# Mutations in a minibinder against a bacterial phosphoribohydrolase

The target is a bacterial cytokinin riboside 5'-monophosphate phosphoribohydrolase. Its site combines helical surface with glycine-rich loops, and the 76-residue minibinder meets it with two helices.

Target sequence: MKVCIFCGANASTDPEVDRQVKLITDHFVKHNVELVYGGAGIGIMGALATEVMVKGGRVTGVIPQRLMKKEIAHGGLTELHVVKDMHERKKMMYDLSDAFLIFPGGMGTMDELFEILTWKQLGIHAKPIALFNINHYYDDLIKFLNLGVERNLIKAPDRKLLFESSDWNEIWNHFNERKA

Starting binder sequence: SEEMNKIIDEIKEPLNKILDAIMKAMYDIVQIVKEMEFEGKPEYKKIIEELLDIGMELNKEKVVVIKALAFLNKLQ

The two are predicted to dock like this:
């Protein structure tokens, strides 16, 4: 199983994020889950990849040529794909992956979330998407999406395309429920 | 054995500290570069490139440490 993690190149200031990085990477290696991610060597992205590689797991990174130096592309991955631009980065990460996990992140992470969510809404894919609500980071985003449903701007079936939990075990069970 | 695992842990300890230091230095370099790019002074252009080159050299050292730690973890 290949899980794409969308997250930022920034370092976390939240110790709970750091704890979840260690726990989820242990789980990935134990269950032979391969990580697909943005290819950066720094921040949350770099930490996730480094932990999986140190533990003997497999990591595929996808990074645009322009960001090779600016994100210090991770040099120790199983595979690194250098692509032309952000459009190709997102498309390849999407094509390589069986499921999408959204870590706490910034504007780039929100772009990635809503693109893959909209693609699922349009029927381009049927892959599971989970928002990892570590330490309440996404509480207000979740409230906003629910408000969108109440105001008839988001259809209720479309809202259900995005699973959310603060517990990785619940997300993992969700990724495995759709075996048909 | 338990004795071998204790020796391996003693080797891993300084390697983990080195890895953490490399990762912090790489991150701090990128943050300094972002700040200098935001200020946009022409005299920063060459300094920015030198800092990014240092970051890429540290990245090579990170790979060596990752490989060492992955090997030691396999022995346990």
């Amino acid at each position: 199983m290949k899980v794409c993690i969308f997250c930022g190149a920034n370092a976390s200031t939240d110790p709970e994020v750091d704890r979840q990085v260690k726990l989820i990477t242990d789980h990935f290696v134990k269950h032979n889950v391969e990580l697909v991610y943005g290819g950066a060597g720094i921040g949350i992205m770099g930490a996730l990849a480094t932990e999986v590689m140190v533990k003997g797991g497999r990591v595929t990174g996808v990074i645009p040529q322009r960001l090779m130096k600016k994100e210090i592309a991770h040099g120790g991955l199983t595979e690194l794909h250098v692509v032309k631009d952000m459009h190709e980065r997102k498309k390849m990460m999407y094509d390589l992956s069986d499921a999408f996990l959204i870590f706490p992140g910034g504007m780039g992470t929100m772009d990635e979330l809503f693109e893959i969510l909209t693609w699922k809404q349009l029927g381009i894919h049927a892959k599971p998407i989970a928002l990892f609500n570590i330490n309440h980071y996404y509480d207000d985003l979740i409230k906003f999406l629910n408000l969108g449903v109440e105001r008839n701007l988001i259809k209720a079936p479309d809202r259900k395309l995005l699973f959310e939990s603060s517990d990785w075990n619940e997300i993992w069970n969700h990724f495995n429920e759709r075996k048909a | 054995s338990e004795e071998m695992n204790k020796i391996i842990d003693e080797i891993k300890e300084p390697l983990n500290k080195i890895l953490d230091a490399i990762m912090k230095a790489m991150y701090d370099i990128v943050q300094i570069v972002k700040e200098m790019e935001f200020e946009g002074k022409p005299e920063y252009k060459k300094i920015i490139e030198e800092l990014l080159d240092i970051g890429m050299e540290l990245n090579k050292e990170k790979v060596v440490v990752i490989k060492a730690l992955a090997f030691l973890n396999k022995l346990q």

Binder helix 1 runs past target Asn10, Ala11, Ile42 and Gly46. Helix 2 extends from target Lys69, along the loop from Ile72 to Gly76, to the helical patch of Thr50, Met53 and Val54. All structures and outcomes here are computed, not measured in a laboratory. Each step mutates the template, meaning the best binder so far, and is compared with it.

Step 1. Changing tyrosine 27 to lysine in helix 1 moves predicted binding downward. The tyrosine rests against target Asn10 and Ala11 and hydrogen-bonds to the Ala11 backbone, whereas lysine merely touches Ala11. Binder Lys34 gains a hydrogen bond to target Asn10, but this apparently cannot replace the ring and its backbone bond. The template keeps Tyr27.

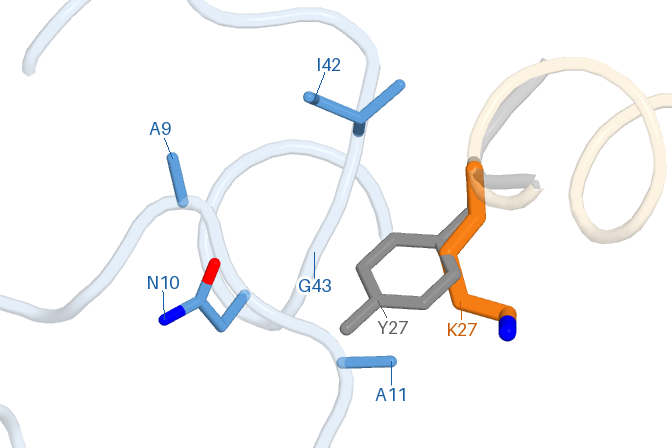
Tyrosine 27 to lysine near target Asn10 and Ala11, with the old side chain gray, the new one orange and target residues blue. Each close-up shows one of several predicted models, with close polar atoms joined by dashes; the text counts only contacts that most of the models share.

Step 2. With isoleucine 66 to arginine and leucine 69 to phenylalanine, both in helix 2, modelled binding deteriorates sharply. In the template, Ile66 covers target Thr50, Met53 and Val54, and Leu69 also meets Val54. The variant has no reliable placement on the target. A charge on this largely nonpolar patch could be responsible, as could the bulky ring, and both are discarded.

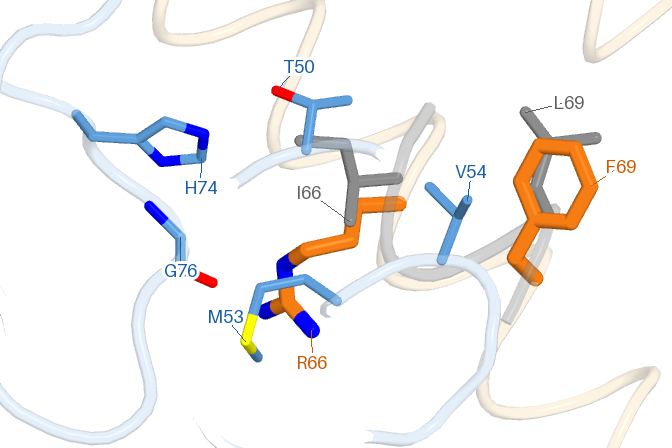
Isoleucine 66 to arginine and leucine 69 to phenylalanine, with target Thr50, Met53 and Val54.

Step 3. Methionine 26 to asparagine in helix 1, together with leucine 52 to methionine in helix 2, is expected to leave affinity about intact. Asn26 retains target Ile72 but loses Ile42, while Met52 lies against target Lys69 as leucine does. Binder Lys62 also stops leaning on target His74. These lost contacts seem to matter little, and the template stands.

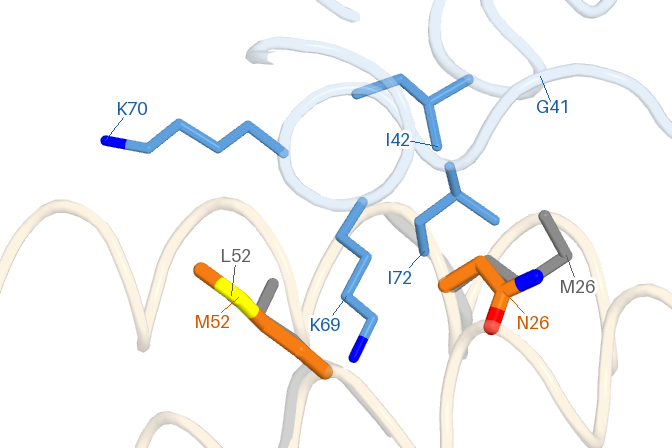
Methionine 26 to asparagine and leucine 52 to methionine, with target Ile42, Lys69 and Ile72.

Step 4. For methionine 26 to alanine alone, estimated affinity is close to that of the template. The small side chain only grazes target Ile42 and Ile72, and binder Val63 loses contact with target Gly76. Methionine's reach toward the isoleucines therefore appears dispensable, although alanine offers no advantage and is not adopted.

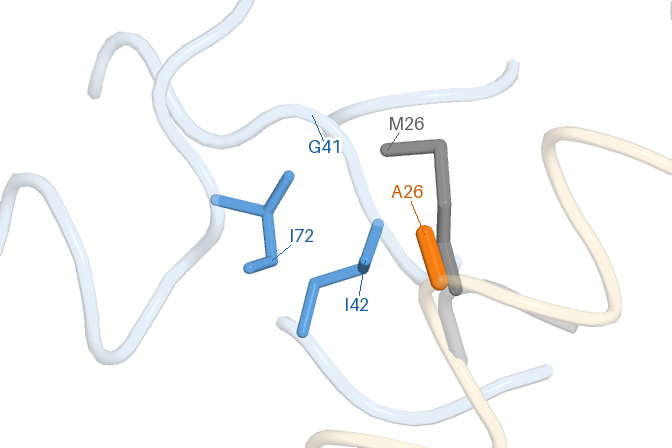
Methionine 26 to alanine, with target Gly41, Ile42 and Ile72.

Step 5. Pairing methionine 26 to tyrosine with glycine 55 to isoleucine greatly weakens predicted affinity. Met26 and Gly55, the latter in helix 2, both lie near target Ile72, though the glycine scarcely reaches it. No dependable complex emerges for the variant. Enlarging both may crowd the space around Ile72, but their effects cannot be separated. Neither is kept.

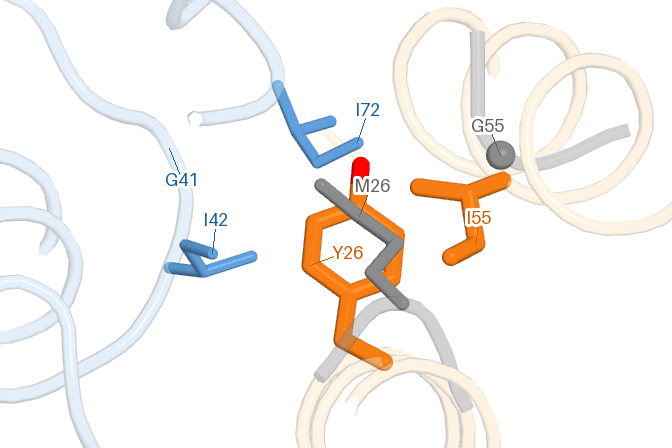
Methionine 26 to tyrosine and glycine 55 to isoleucine, with target Ile42 and Ile72.

Step 6. Asparagine 59 to phenylalanine, in helix 2, gives a large predicted loss of affinity. Asn59 sits against target Ile72 and hydrogen-bonds to the backbone of Ala73. Phenylalanine cannot make that bond and needs much more room, and the variant's position on the target becomes uncertain. This loop probably suits a small polar partner, so asparagine stays.

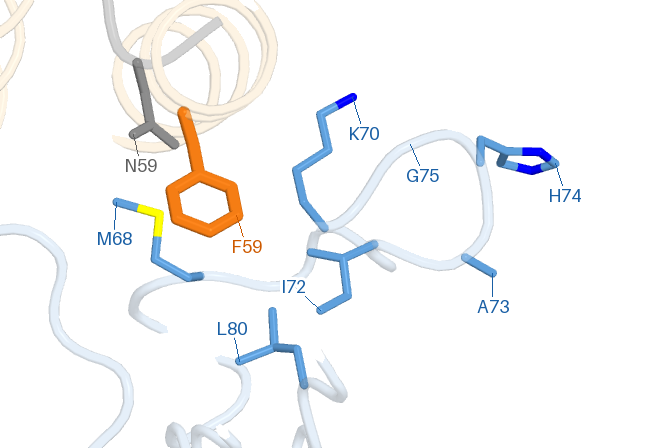
Asparagine 59 to phenylalanine, with target Ile72, Ala73, His74 and Gly75.

Step 7. After asparagine 59 to proline and isoleucine 66 to histidine, computed binding moves steeply downward. The model finds no convincing arrangement, so new contacts cannot be assigned. Proline removes the side chain that bonds to target Ala73 and may distort helix 2, while histidine brings polarity to the patch around target Met53. Either could suffice, and both are dropped.

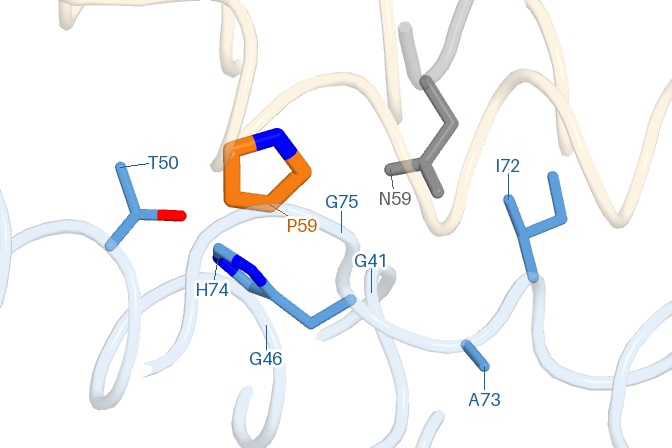
Asparagine 59 to proline, laid onto the template's pose, with target Ile72, Ala73, His74 and Gly75.

Step 8. With valine 30 to isoleucine in helix 1 and alanine 70 to arginine in helix 2, predicted binding improves. Ile30 keeps valine's contacts with target Ile42 and Ile72 and extends to target Lys70. Where alanine touches only target Val54, Arg70 also lies along Gly56 and hydrogen-bonds to the backbone of Met53, Gly56 and Gly57. Arginine is well suited to the carbonyls exposed where a helix ends, though this step cannot divide the credit. Both mutations enter the template.

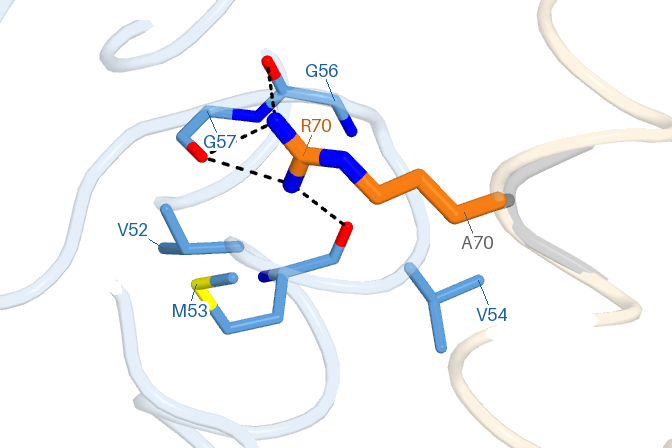
Alanine 70 to arginine, with target Met53, Val54, Gly56 and Gly57.

Step 9. Leucine 52 to glutamate with lysine 62 to glutamine, both in helix 2, is expected to lower affinity substantially. Leu52 now contacts target Lys69 and Lys70, while Lys62 hydrogen-bonds to the backbone of target Gly41 and rests on His74. Although glutamate could in principle pair with those lysines, the variant yields no trustworthy complex. Lost nonpolar contact at 52 or the lost long, charged chain at 62 may be the cause. The template is unchanged.

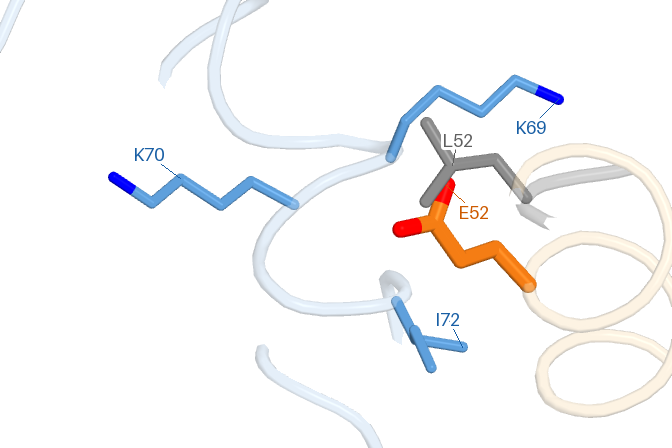
Leucine 52 to glutamate, with target Lys69, Lys70 and Ile72.

Step 10. For asparagine 59 to aspartate, estimated affinity is higher than that of the template. The side chain still meets target Ile72, but its backbone hydrogen bond shifts from Ala73 to Gly75. Binder Lys62 also gains a hydrogen bond to target His74. Aspartate preserves asparagine's compact size, and its carboxylate plausibly makes a better acceptor for the loop's backbone NH. Asp59 is carried forward.

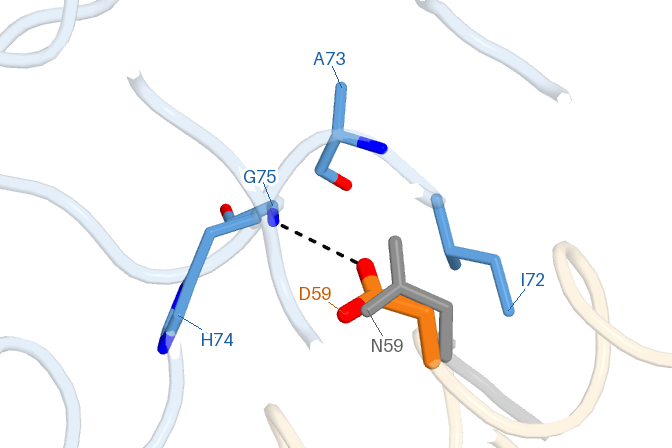
Asparagine 59 to aspartate, with target Ile72, Ala73, His74 and Gly75.

Step 11. Returning isoleucine 30 to valine while changing leucine 52 to glutamine leaves predicted affinity roughly as it is. Both positions lose target Lys70, but Val30 retains Ile42 and Ile72, and Gln52 retains Lys69. This suggests that Arg70 supplies much of the gain in step 8, although the accompanying glutamine prevents a clean test. The template keeps Ile30 and Leu52.

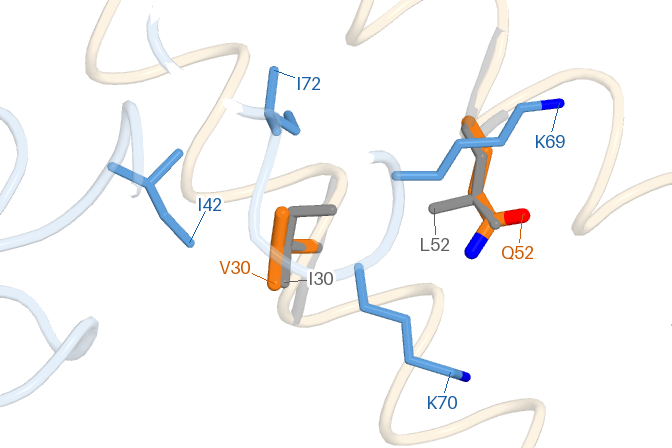
Isoleucine 30 to valine and leucine 52 to glutamine, with target Ile42, Lys69, Lys70 and Ile72.

Step 12. Aspartate 28 to glutamate, in helix 1, gives predicted affinity on a par with the template. Neither side chain makes lasting contact with the target. Lengthening an acidic residue outside the interface would be expected to do little, and the mutation is not retained.

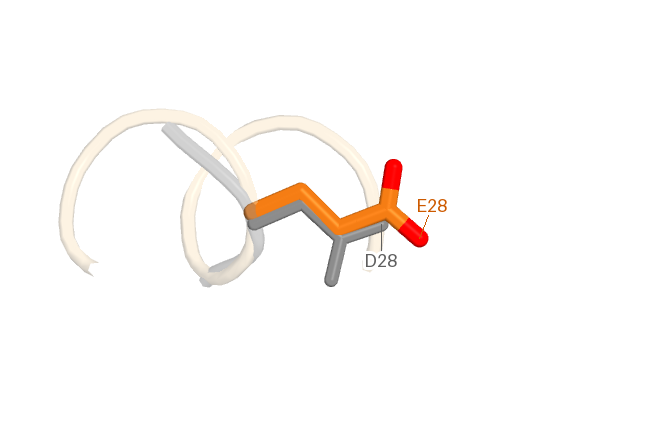
Aspartate 28 to glutamate, with no target residue close enough to be drawn.

Step 13. Changing lysine 34 to aspartate in helix 1 moves modelled binding neither up nor down to any clear degree. Lysine only brushes target Asn10, whereas aspartate forms a salt bridge with target Lys70, which binder Val33 now also touches. The added contacts do not explain the flat result, though binder Glu37 already offers that lysine a partner. Lys34 remains.

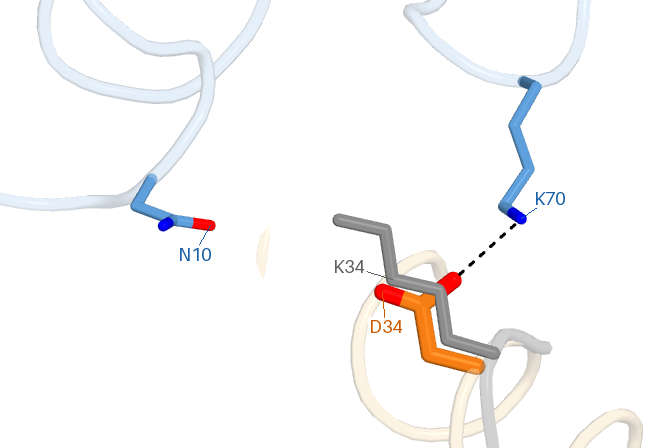
Lysine 34 to aspartate, with target Asn10 and Lys70.

Step 14. With isoleucine 30 to valine and isoleucine 54 to arginine, predicted binding deteriorates severely. Ile30 contacts target Ile42, Lys70 and Ile72, while Ile54 in helix 2 has no persistent target contact. The variant cannot be placed with confidence. Since Val30 is tolerated in step 11, suspicion falls on Arg54, which might disturb the binder's own structure; interface contacts offer no explanation. Both are set aside.

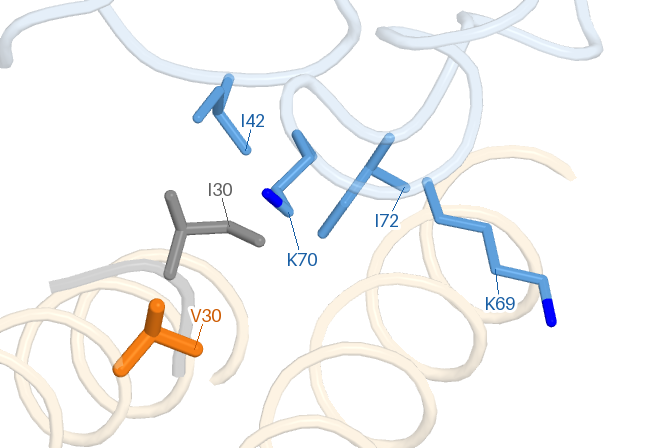
Isoleucine 30 to valine, laid onto the template's pose, with target Ile42, Lys70 and Ile72.

Step 15. Combining aspartate 28 to glutamate with lysine 34 to aspartate is expected to leave affinity essentially intact. Glu28 stays clear of the target, Asp34 again bridges to target Lys70, and binder Val33 again touches that lysine. The pair behaves like each mutation alone, and the template does not change.

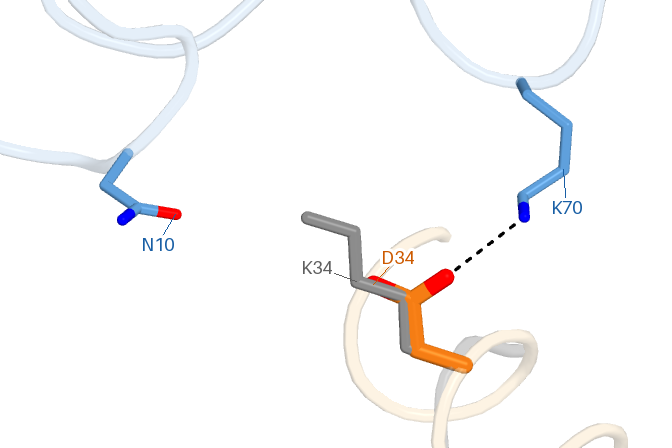
Lysine 34 to aspartate in the double variant, with target Asn10 and Lys70.

Step 16. For methionine 56 to phenylalanine with isoleucine 66 to methionine, both in helix 2, estimated affinity is far below that of the template. Met56 lies against target Lys69 and Ile72, and Ile66 against Thr50, Met53 and Val54. Both replacements are nonpolar, yet no credible complex results. Shape probably matters at one or both positions, and neither mutation is adopted.

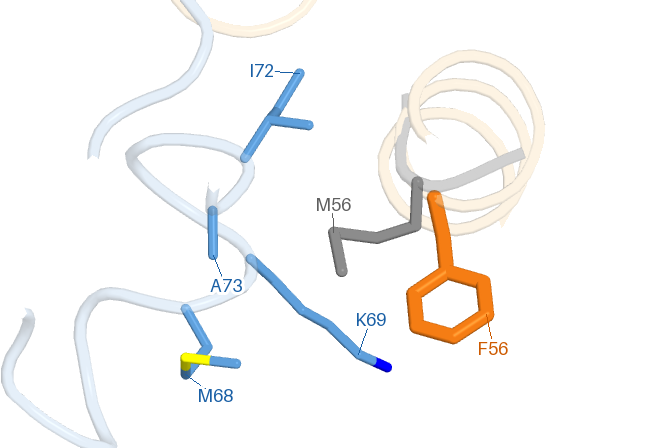
Methionine 56 to phenylalanine, laid onto the template's pose, with target Met68, Lys69 and Ile72.

Step 17. Methionine 26 to valine weakens predicted affinity. Valine keeps target Ile72 but loses Ile42. Elsewhere, binder Ile30 loses target Lys70 and Asp59 loses its bond to Gly75, while Lys34 gains one to Asn10. Because alanine and asparagine are tolerated on an earlier template, losing Ile42 is an unlikely sole cause. Valine's branching near the backbone may instead shift the neighboring contacts. Met26 stays.

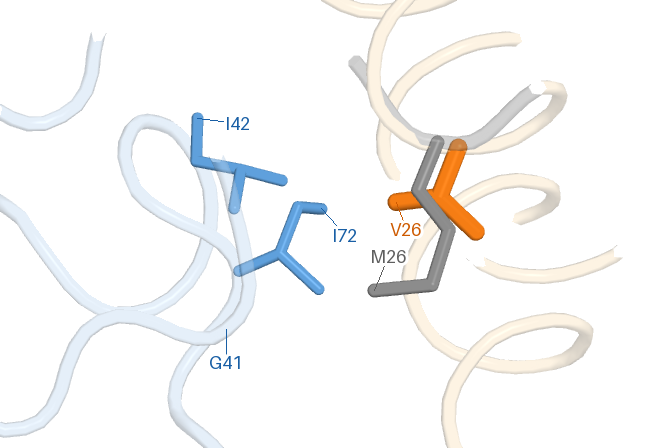
Methionine 26 to valine, with target Gly41, Ile42 and Ile72.

The best design is the template from step 10, carrying valine 30 to isoleucine, asparagine 59 to aspartate and alanine 70 to arginine. Its predicted binding is far better than that of the starting binder, and its interface is modelled with confidence.

Final binder sequence: SEEMNKIIDEIKEPLNKILDAIMKAMYDIIQIVKEMEFEGKPEYKKIIEELLDIGMELDKEKVVVIKALRFLNKLQ

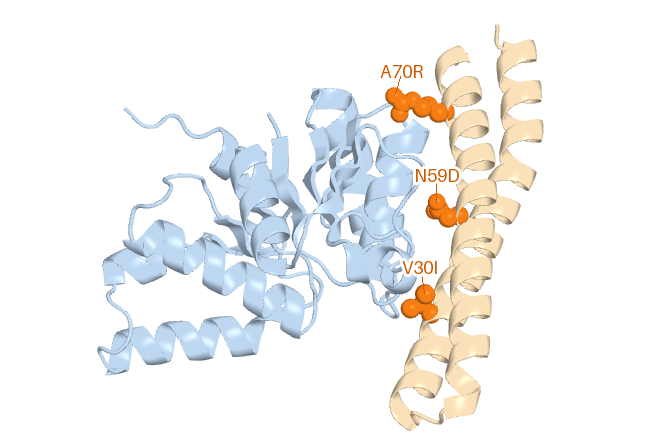
The final complex, with the target pale blue, the binder pale orange and side chains that differ from the start shown as orange spheres.

For this target, the predictions favor nonpolar contact framed by hydrogen bonds to exposed backbone. The clearest preferences are binder Tyr27 at target Ala11 and the compact, acidic Asp59 at target Gly75. Arg70, reaching the backbone of target Met53, Gly56 and Gly57, is also favored, though it is introduced only alongside Ile30.

The modelled nonpolar interface sets binder Met26, Ile30 and Met56 around target Ile72, and Ile66 and Leu69 against target Val54. Position 30 appears to accept valine or isoleucine, and position 52 accepts leucine, methionine or glutamine. Ile66, Leu69, Met56, Lys62, Gly55 and Ile54 are safest retained, although their replacements all come in pairs. Binder Glu37 and Asp53 form salt bridges with target Lys70 and Lys69, respectively, but are untested.

The predictions argue against lysine at 27, valine at 26 and phenylalanine at 59, and more tentatively against proline at 59, arginine at 54 and added bulk around target Ile72. A further acidic partner for target Lys70 brings no computed benefit.